Researcher: How can a small helical protein grip a surface where greasy side chains, which favour burial, lie among charged ones, which resist losing their water? That is the problem posed by the nitrogenase/oxidoreductase component 1 domain-containing protein from a Methanosarcinales archaeon.

Target: MIAGACPIGVENTDLFLDNVSELTGRPVPVELRQNRGRLIDAIIDVQFKVAQKKVAIFADPDVASGMARFVHELWMDPAIVATGTESKEFVKDVQAIASQTGHEIEIIPGCDLYELHEAIKRVGVDLLMGNTHGKVIADDEKIAFARLGFPVYDRVGYQRIPIIGYNGGINLVDRIANAILDHGDA

Starting binder: HSEEEELKEMLKEALKEPNPEKKFELFSEILHKVMKDKELREVFFEALTEEELESFLEVLFNGGELFSQ

Structure prediction before any mutation:
């Protein structure tokens, strides 16, 4: 189990809630379990729109690791998984994901924007998930872009949109699918 | 001052926060700290009351009013 990954997506959230339940001796609220089914339905609904698309992920280590597994759950290819932080734990976590899934993943700890851009040019991806500076890279390389961060303002407004848990997974599915569809229409 | 006591104080501050966006930010910061340190994570969750755990999960996973409505 990858202990440092944020609870992003189905399996990561399952593991997080199971661990919390074990540590506290308390059951997970039924309402949280119901949201799991909604996430699975959302994944199925977008699958053939996003399937096999290659993704570059650039985020804090825990978010990037969590996102890499979730990208796989969407039937997508986490081709580049990068973080600005030097972390051996991050590398180990993403290597485990690569082994478990069979994906060939470019893993880049201590990554700056120049290195990220060069990796994208070399590997070729359909979607970049990253911060505002990543948008510039996506525009230059003519690839789809979805904002990723923790915590993140996803829209101009007064409310935050979570990216963790089953509901956060639904938000991410919608964000990813819309980014790909919007880019295809441009 | 132990990191455990610091997190507990952060939790109490977050529980009292009336602004839902700030409340979510505070709980998210706590999650970030505990996800990076397995020992701290175990101590933090083992010490939570039932009410504290329910609030923590509800805010983090549902985001308050936006997702429950």
């Amino acid at each position: 189990m990858i202990a440092g990954a944020c609870p992003i997506g189905v399996e990561n959230t399952d593991l997080f809630l199971d661990n919390v339940s074990e540590l506290t001796g308390r059951p997970v609220p039924v309402e949280l379990r119901q949201n799991r089914g909604r996430l699975i339905d959302a994944i199925i609904d977008v699958q053939f729109k996003v399937a096999q698309k290659k993704v570059a992920i650039f985020a804090d280590p825990d978010v990037a690791s969590g996102m890499a597994r979730f990208v796989h759950e969407l039937w997508m290819d986490p081709a580049i998984v990068a973080t600005g932080t030097e972390s051996k734990e991050f590398v180990k976590d993403v290597q485990a994901i690569a082994s478990q899934t069979g994906h060939e993943i470019e893993i880049i700890p201590g990554c700056d924007l120049y290195e990220l851009h060069e990796a994208i040019k070399r590997v070729g991806v359909d979607l970049l998930m990253g911060n505002t500076h990543g948008k510039v890279i996506a525009d230059d390389e003519k690839i789809a872009f979805a904002r990723l961060g923790f915590p993140v303002y996803d829209r101009v407004g007064y409310q935050r949109i979570p990216i963790i848990g089953y509901n956060g997974g639904i938000n991410l599915v919608d964000r990813i699918a819309n980014a790909i569809l919007d880019h295809g229409d441009a | 001052h132990s990191e455990e006591e610091e997190l507990k104080e952060m939790l109490k501050e977050a529980l009292k926060e009336p602004n839902p966006e700030k409340k979510f930010e505070l709980f998210s910061e706590i999650l970030h700290k505990v996800m990076k340190d397995k020992e701290l994570r175990e101590v933090f969750f083992e010490a939570l009351t039932e009410e504290e755990l329910e609030s923590f999960l509800e805010v983090l996973f549902n985001g308050g009013e936006l997702f429950s409505q």

Modeller: All structures and binding effects here are computed, not measured. The binder presents helices 2, 3 and 4 to a nonpolar patch around target F16, V20, F150 and I164, bordered by target R26, D60, D62 and R160. Each mutant is compared with the parent sequence, the best design so far.

Researcher: Take E to Q at position 21, M to D at 35, L to M at 66 and F to L at 67. Is that a predicted improvement?

Modeller: No, a step backward, with a different pose. In helix 2, Q21 loses the contact with target R160, and D35 lies against target L23 where methionine met F16. Putting a charge on this greasy surface is plausibly costly.

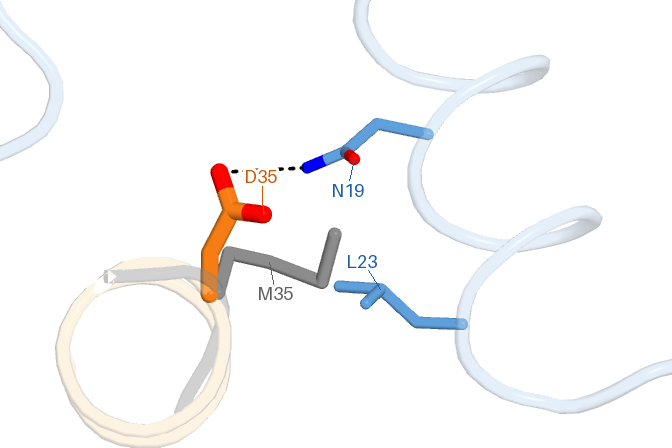
M to D at position 35 near target N19 and L23, with the old binder overlaid on the new pose, the old side chain gray, the new orange and target residues blue. Only one of the repeated predictions is pictured each time, with dashes for its possible hydrogen bonds; the discussion ignores those that don't recur across predictions.

Researcher: Does predicted binding survive S to K at position 2, H to R at 32, T to D at 49 and G to A at 63?

Modeller: Yes, intact but no better, so the parent sequence stays. In helix 2, R32 keeps histidine's contact with target F150 but loses those with D60 and D62. In helix 5, A63 settles against target P162, perhaps compensating.

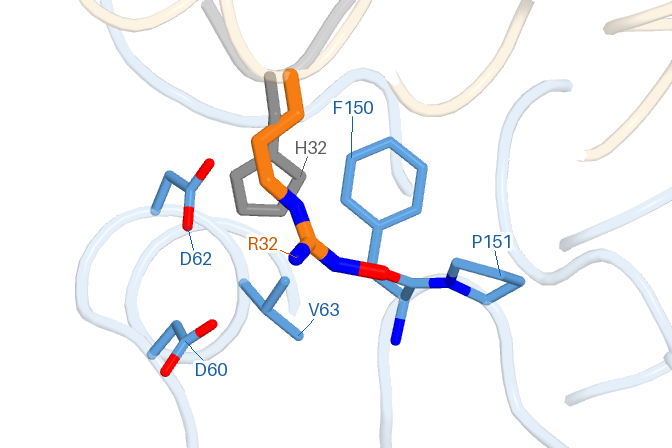
H to R at position 32, with target D60, D62 and F150.

Researcher: Do L to M at position 31 and L to P at 48 make a better binder?

Modeller: No, a far poorer one in prediction, with no reliable pose. Binder L31, in helix 2, sat among target P7, F16, F150 and I164, while the backbone of loop residue L48 hydrogen-bonded to target R26. Flexible methionine may fit less snugly, or proline may distort the loop.

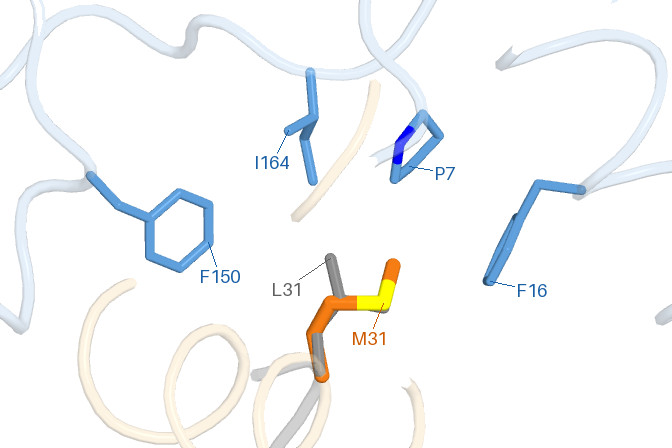
L to M at position 31, with target P7, F16, F150 and I164.

Researcher: Are S to A at position 28, L to H at 31, F to W at 61 and F to S at 67 favourable?

Modeller: No, the prediction is strongly unfavourable and offers no trustworthy pose. Binder F61, in helix 4, filled a hollow lined by target P7, F16, L17 and I164. Tryptophan may be too large there, and histidine too polar for the neighbouring leucine's place.

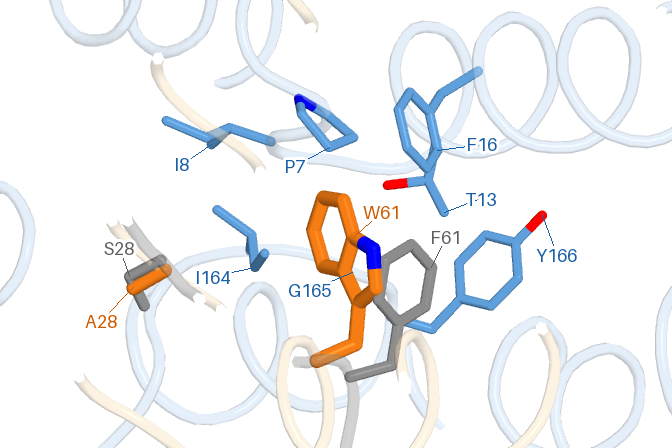
F to W at position 61 and S to A at 28, overlaid on the earlier pose, with target P7, F16 and I164.

Researcher: Would L to A at position 60 and F to Q at 61 improve on the parent sequence?

Modeller: No, they are a large predicted step backward, and the pose is uncertain. Both original helix 4 residues touched target I164. A short alanine and a polar glutamine probably leave that nonpolar surface poorly covered.

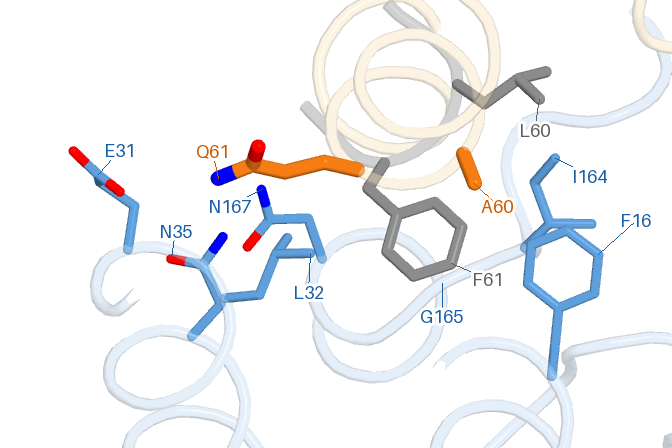
F to Q at position 61 and L to A at 60, with target F16, I164 and G165.

Researcher: How does binding fare with R to F at position 41 and Q to N at 69?

Modeller: It is predicted to improve, and this mutant becomes the parent sequence. Binder R41, in helix 3, only grazed the target, whereas phenylalanine lies against target I2, F16, V20 and L23. Residue 69 makes no lasting contact either way, so the new burial is the likelier cause, though it is not tested alone.

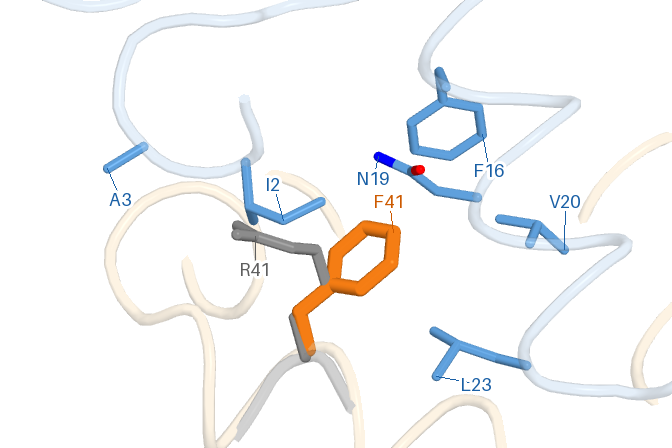
R to F at position 41, with target I2, F16, V20 and L23.

Researcher: Is the mutant with F to V at position 61 and F to S at 67 a better binder?

Modeller: No, it is predicted to be poorer. The pose shifts, and V61 gains backbone hydrogen bonds to target Y166 and N167 but loses the ring's contacts with P7, F16 and I164. Valine seems too short for the hollow. Binder S67 also loses a faint touch on target P162.

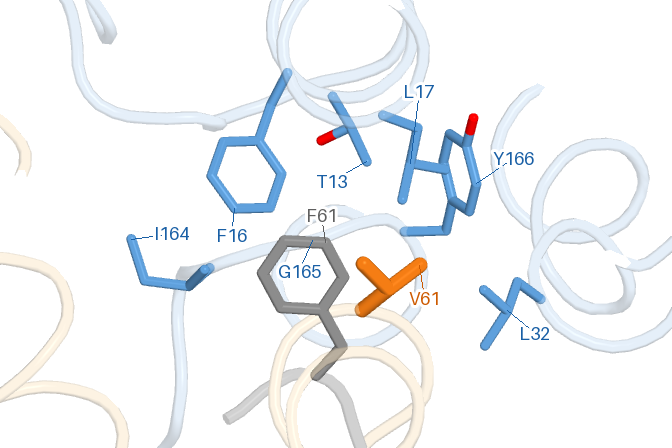
F to V at position 61, with target F16, L17, I164 and Y166.

Researcher: Are K to Q at position 36, L to K at 60 and F to L at 61 favourable changes?

Modeller: No, strongly unfavourable in the model. Binder L61 still meets target F16, L17, L32 and I164, but no longer P7 or G165, and K60 brings a charge against target I164. Greasiness without the ring's shape may be insufficient, though the lysine could also be responsible.

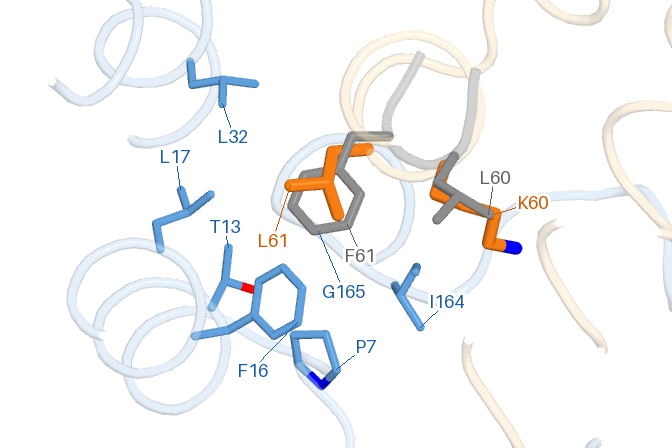
F to L at position 61 and L to K at 60, with target P7, F16 and I164.

Researcher: Do H to R at position 32, M to L at 35, K to H at 38 and E to L at 58 improve matters?

Modeller: Yes, a predicted improvement, and all are carried forward. Binder R32 now forms salt bridges with target D60 and D62, while L35 keeps methionine's contact with target F16. In helix 4, L58 reaches target P29, E31 and L32, where glutamate had no lasting contact. The same arginine appeared in a neutral mutant, so its value may depend on its companions.

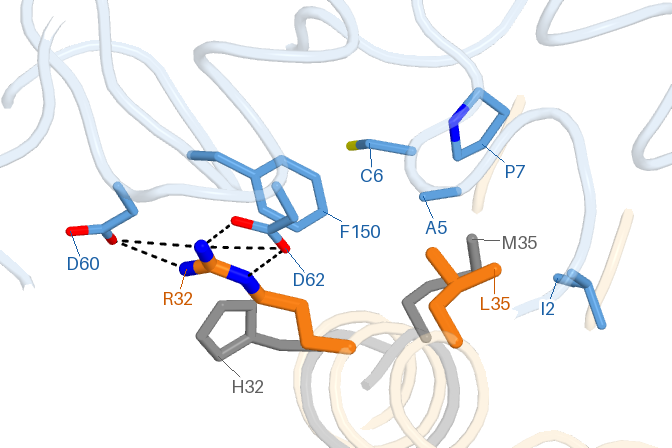
M to L at position 35 and H to R at 32, with target C6, D60, D62 and F150.

Researcher: Does binding hold up under F to Y at position 24, L to I at 26, S to M at 28 and E to L at 46?

Modeller: Yes, and it is predicted to improve, giving a new parent sequence. In helix 2, M28 reaches target F150 and I164, where serine only brushed the surface, and Y24 stays against target P162. In helix 3, L46 offers target L23 a nonpolar partner in place of glutamate. Better burial is a reasonable explanation.

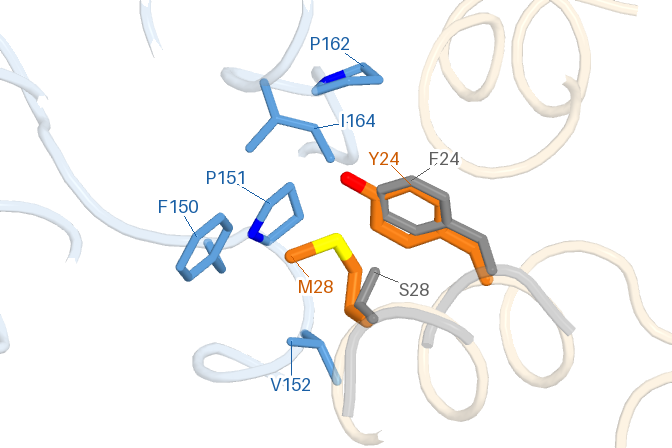
F to Y at position 24 and S to M at 28, with target F150, P162 and I164.

Researcher: Do R to P at position 32, L to R at 48, E to F at 50 and F to L at 61 give a better binder?

Modeller: No, a much poorer one in prediction, with no dependable pose. Proline cannot make arginine's salt bridges to target D60 and D62 and may disrupt helix 2. The ring at binder position 61 also goes, so there are several suspects.

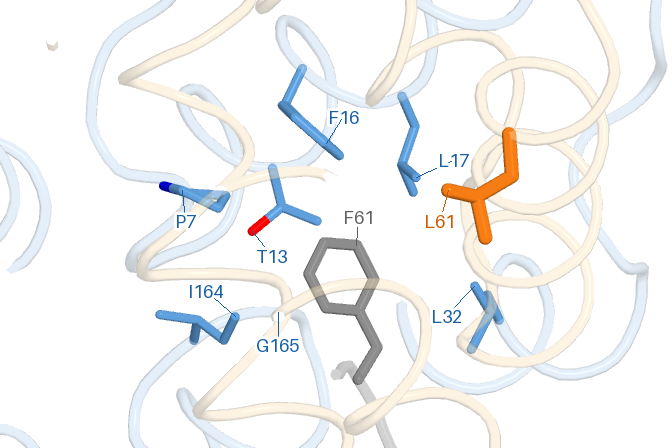
F to L at position 61, overlaid on the earlier pose, with target P7, F16 and L17.

Researcher: Is it favourable to change E to D at position 25, L to S at 31, R to D at 32 and E to N at 50?

Modeller: No, it is predicted to be very unfavourable. Binder S31 loses leucine's contacts with target P7 and F16. Binder D32 loses the salt bridges and is probably repelled by target D60 and D62. New polar links, from D25 to target R160 and N50 to target R26, apparently cannot compensate.

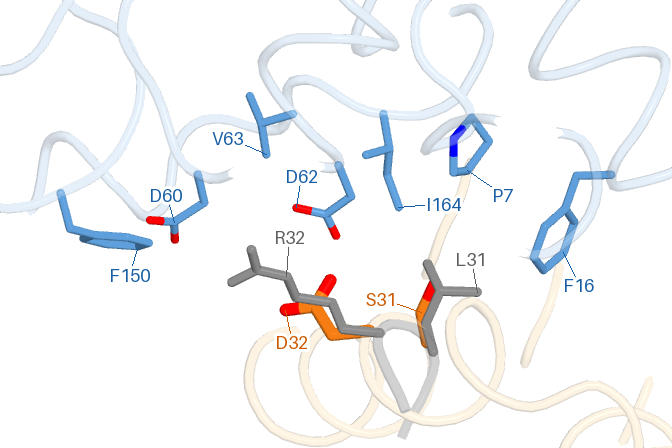
R to D at position 32 and L to S at 31, with target P7, F16, D60 and D62.

Researcher: Are M to S at position 28, L to Y at 46 and T to E at 49 an improvement?

Modeller: No, a predicted step backward. Binder S28 keeps target F150 but loses I164, Y46 only skims target L23, and loop residue E49 lacks threonine's backbone hydrogen bond to target R26. Each loss could contribute.

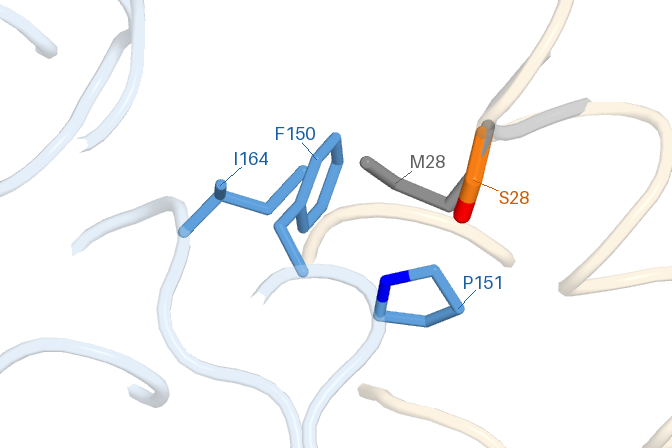
M to S at position 28, with target F150, P151 and I164.

Researcher: Does binding withstand E to Q at position 25, F to K at 45 and L to G at 60?

Modeller: No, it is predicted to weaken sharply, leaving no credible pose. Binder F45, in helix 3, covered target F16 and V20, which offer lysine no countercharge. Glycine removes the side chain that met target I164 and may loosen helix 4.

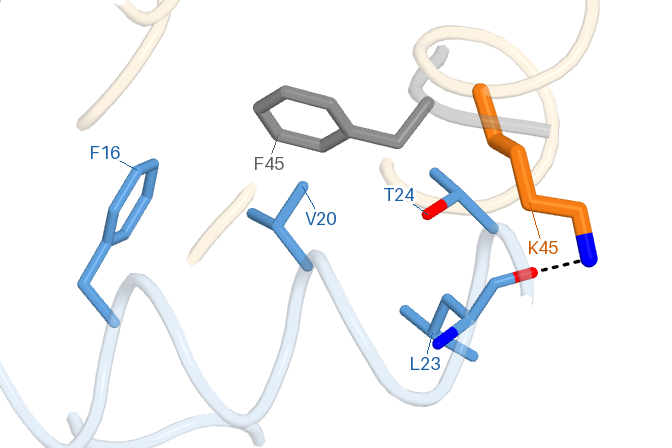
F to K at position 45, with target F16, V20 and L23.

Researcher: With E to Q at position 21, E to Y at 25, M to F at 28 and L to N at 53, is the binder better?

Modeller: No, the predictions are on par, and the parent sequence stays. Binder Y25 gains target P151, V152 and R160, and F28 adds P151 to methionine's contacts. However, Q21 gives up a salt bridge with target R160, and N53 in helix 4 loses target V20. Gains and losses may cancel.

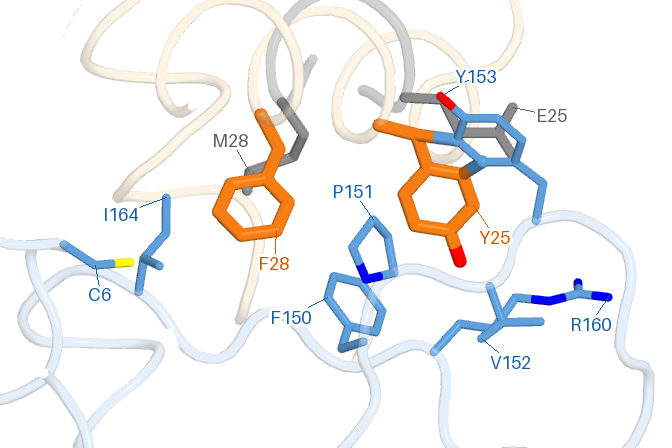
E to Y at position 25 and M to F at 28, with target F150, P151, V152 and R160.

Researcher: Are L to F at position 35, F to I at 45 and N to Y at 62 favourable?

Modeller: No, they are predicted to be highly unfavourable. Binder F35 extends beyond target F16 to I2, A5, C6 and P7, and Y62 finds new hydrogen bonds. Yet I45 trades target F16 and V20 for L23, binder L31 loses target P7, and binder R32 loses its bridge to target D62. The new bulk may displace better contacts.

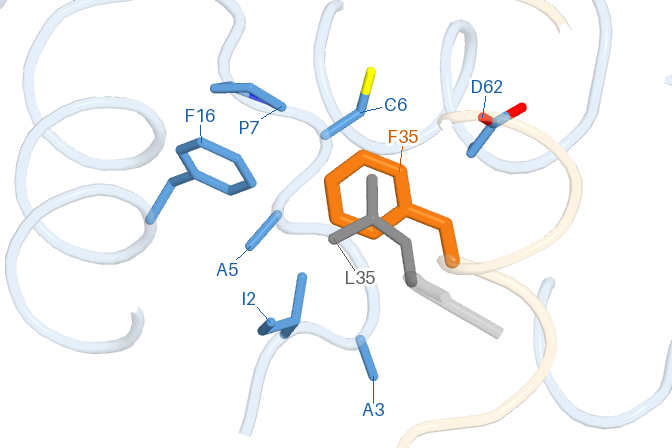
L to F at position 35, with target I2, C6, P7 and F16.

Researcher: Would R to Q at position 32, L to A at 35, L to F at 57 and F to T at 61 be an improvement?

Modeller: No, a large predicted step backward, with a shifted pose. Binder Q32 makes no salt bridges, and A35, F57 and T61 all lose their predecessors' contact with target F16. Binder F57 reaches target L17, V20 and P29 instead, which seems an inadequate exchange.

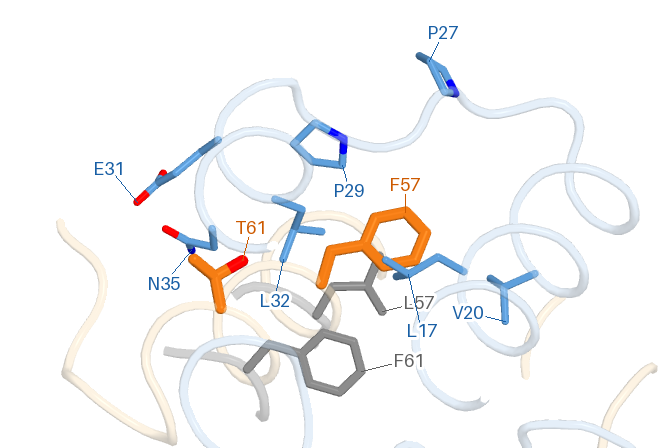
F to T at position 61 and L to F at 57, with target L17, V20, P29 and L32.

Researcher: Does binding survive L to V at position 7, G to P at 63 and S to N at 68?

Modeller: Yes, it improves in prediction, and these edits are kept. Binder P63 rests against target P162, which glycine only brushed, while V7 and N68 make no lasting contact. Proline may also stiffen the start of helix 5. Binder E21 loses its salt bridge to target R160, so contacts explain the gain only partly.

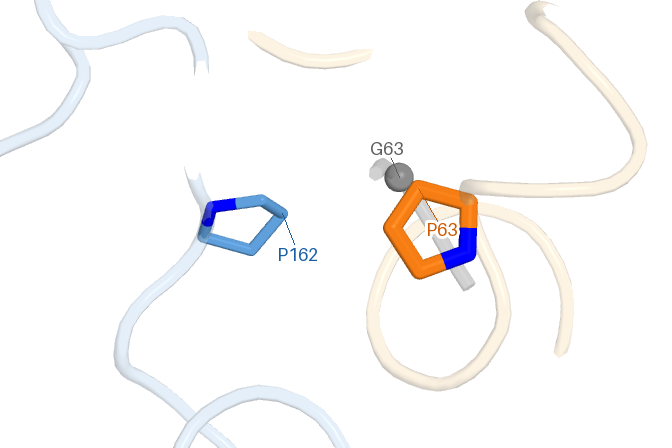
G to P at position 63, with target P162.

Researcher: Which design is best overall?

Modeller: That last mutant, which has a confidently modelled interface and is predicted to bind far better than the start.

Final binder: HSEEEEVKEMLKEALKEPNPEKKYEIFMEILRKVLKDHELFEVFFLALTEEELESFLLVLFNPGELFNN

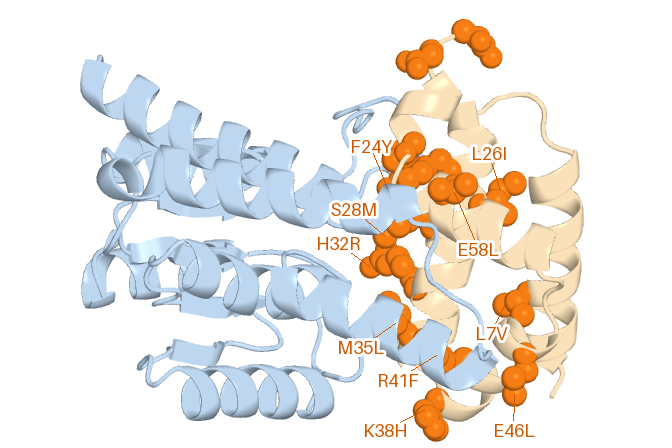
The final complex, with the target pale blue, the binder pale orange and side chains that differ from the start as orange spheres.

Researcher: What does this target want from a binder?

Modeller: The predictions favour well-fitted nonpolar side chains around target F16 and I164: phenylalanine at binder positions 41, 45 and 61, and leucine at 31, 35 and 60. Every mutant replacing L31, F45, L60 or F61 fares worse, although none changes one residue alone.

Around that core, they favour a large nonpolar residue at binder position 28, leucine at 46 and 58, and an aromatic ring at 24 and proline at 63 against target P162. Arginine at 32 suits target D60 and D62, and the loop backbone at 48 and 49 hydrogen-bonds to target R26.

They argue against charges or small side chains in the core, an acid or proline at 32, and extra bulk that gains contacts by displacing existing ones.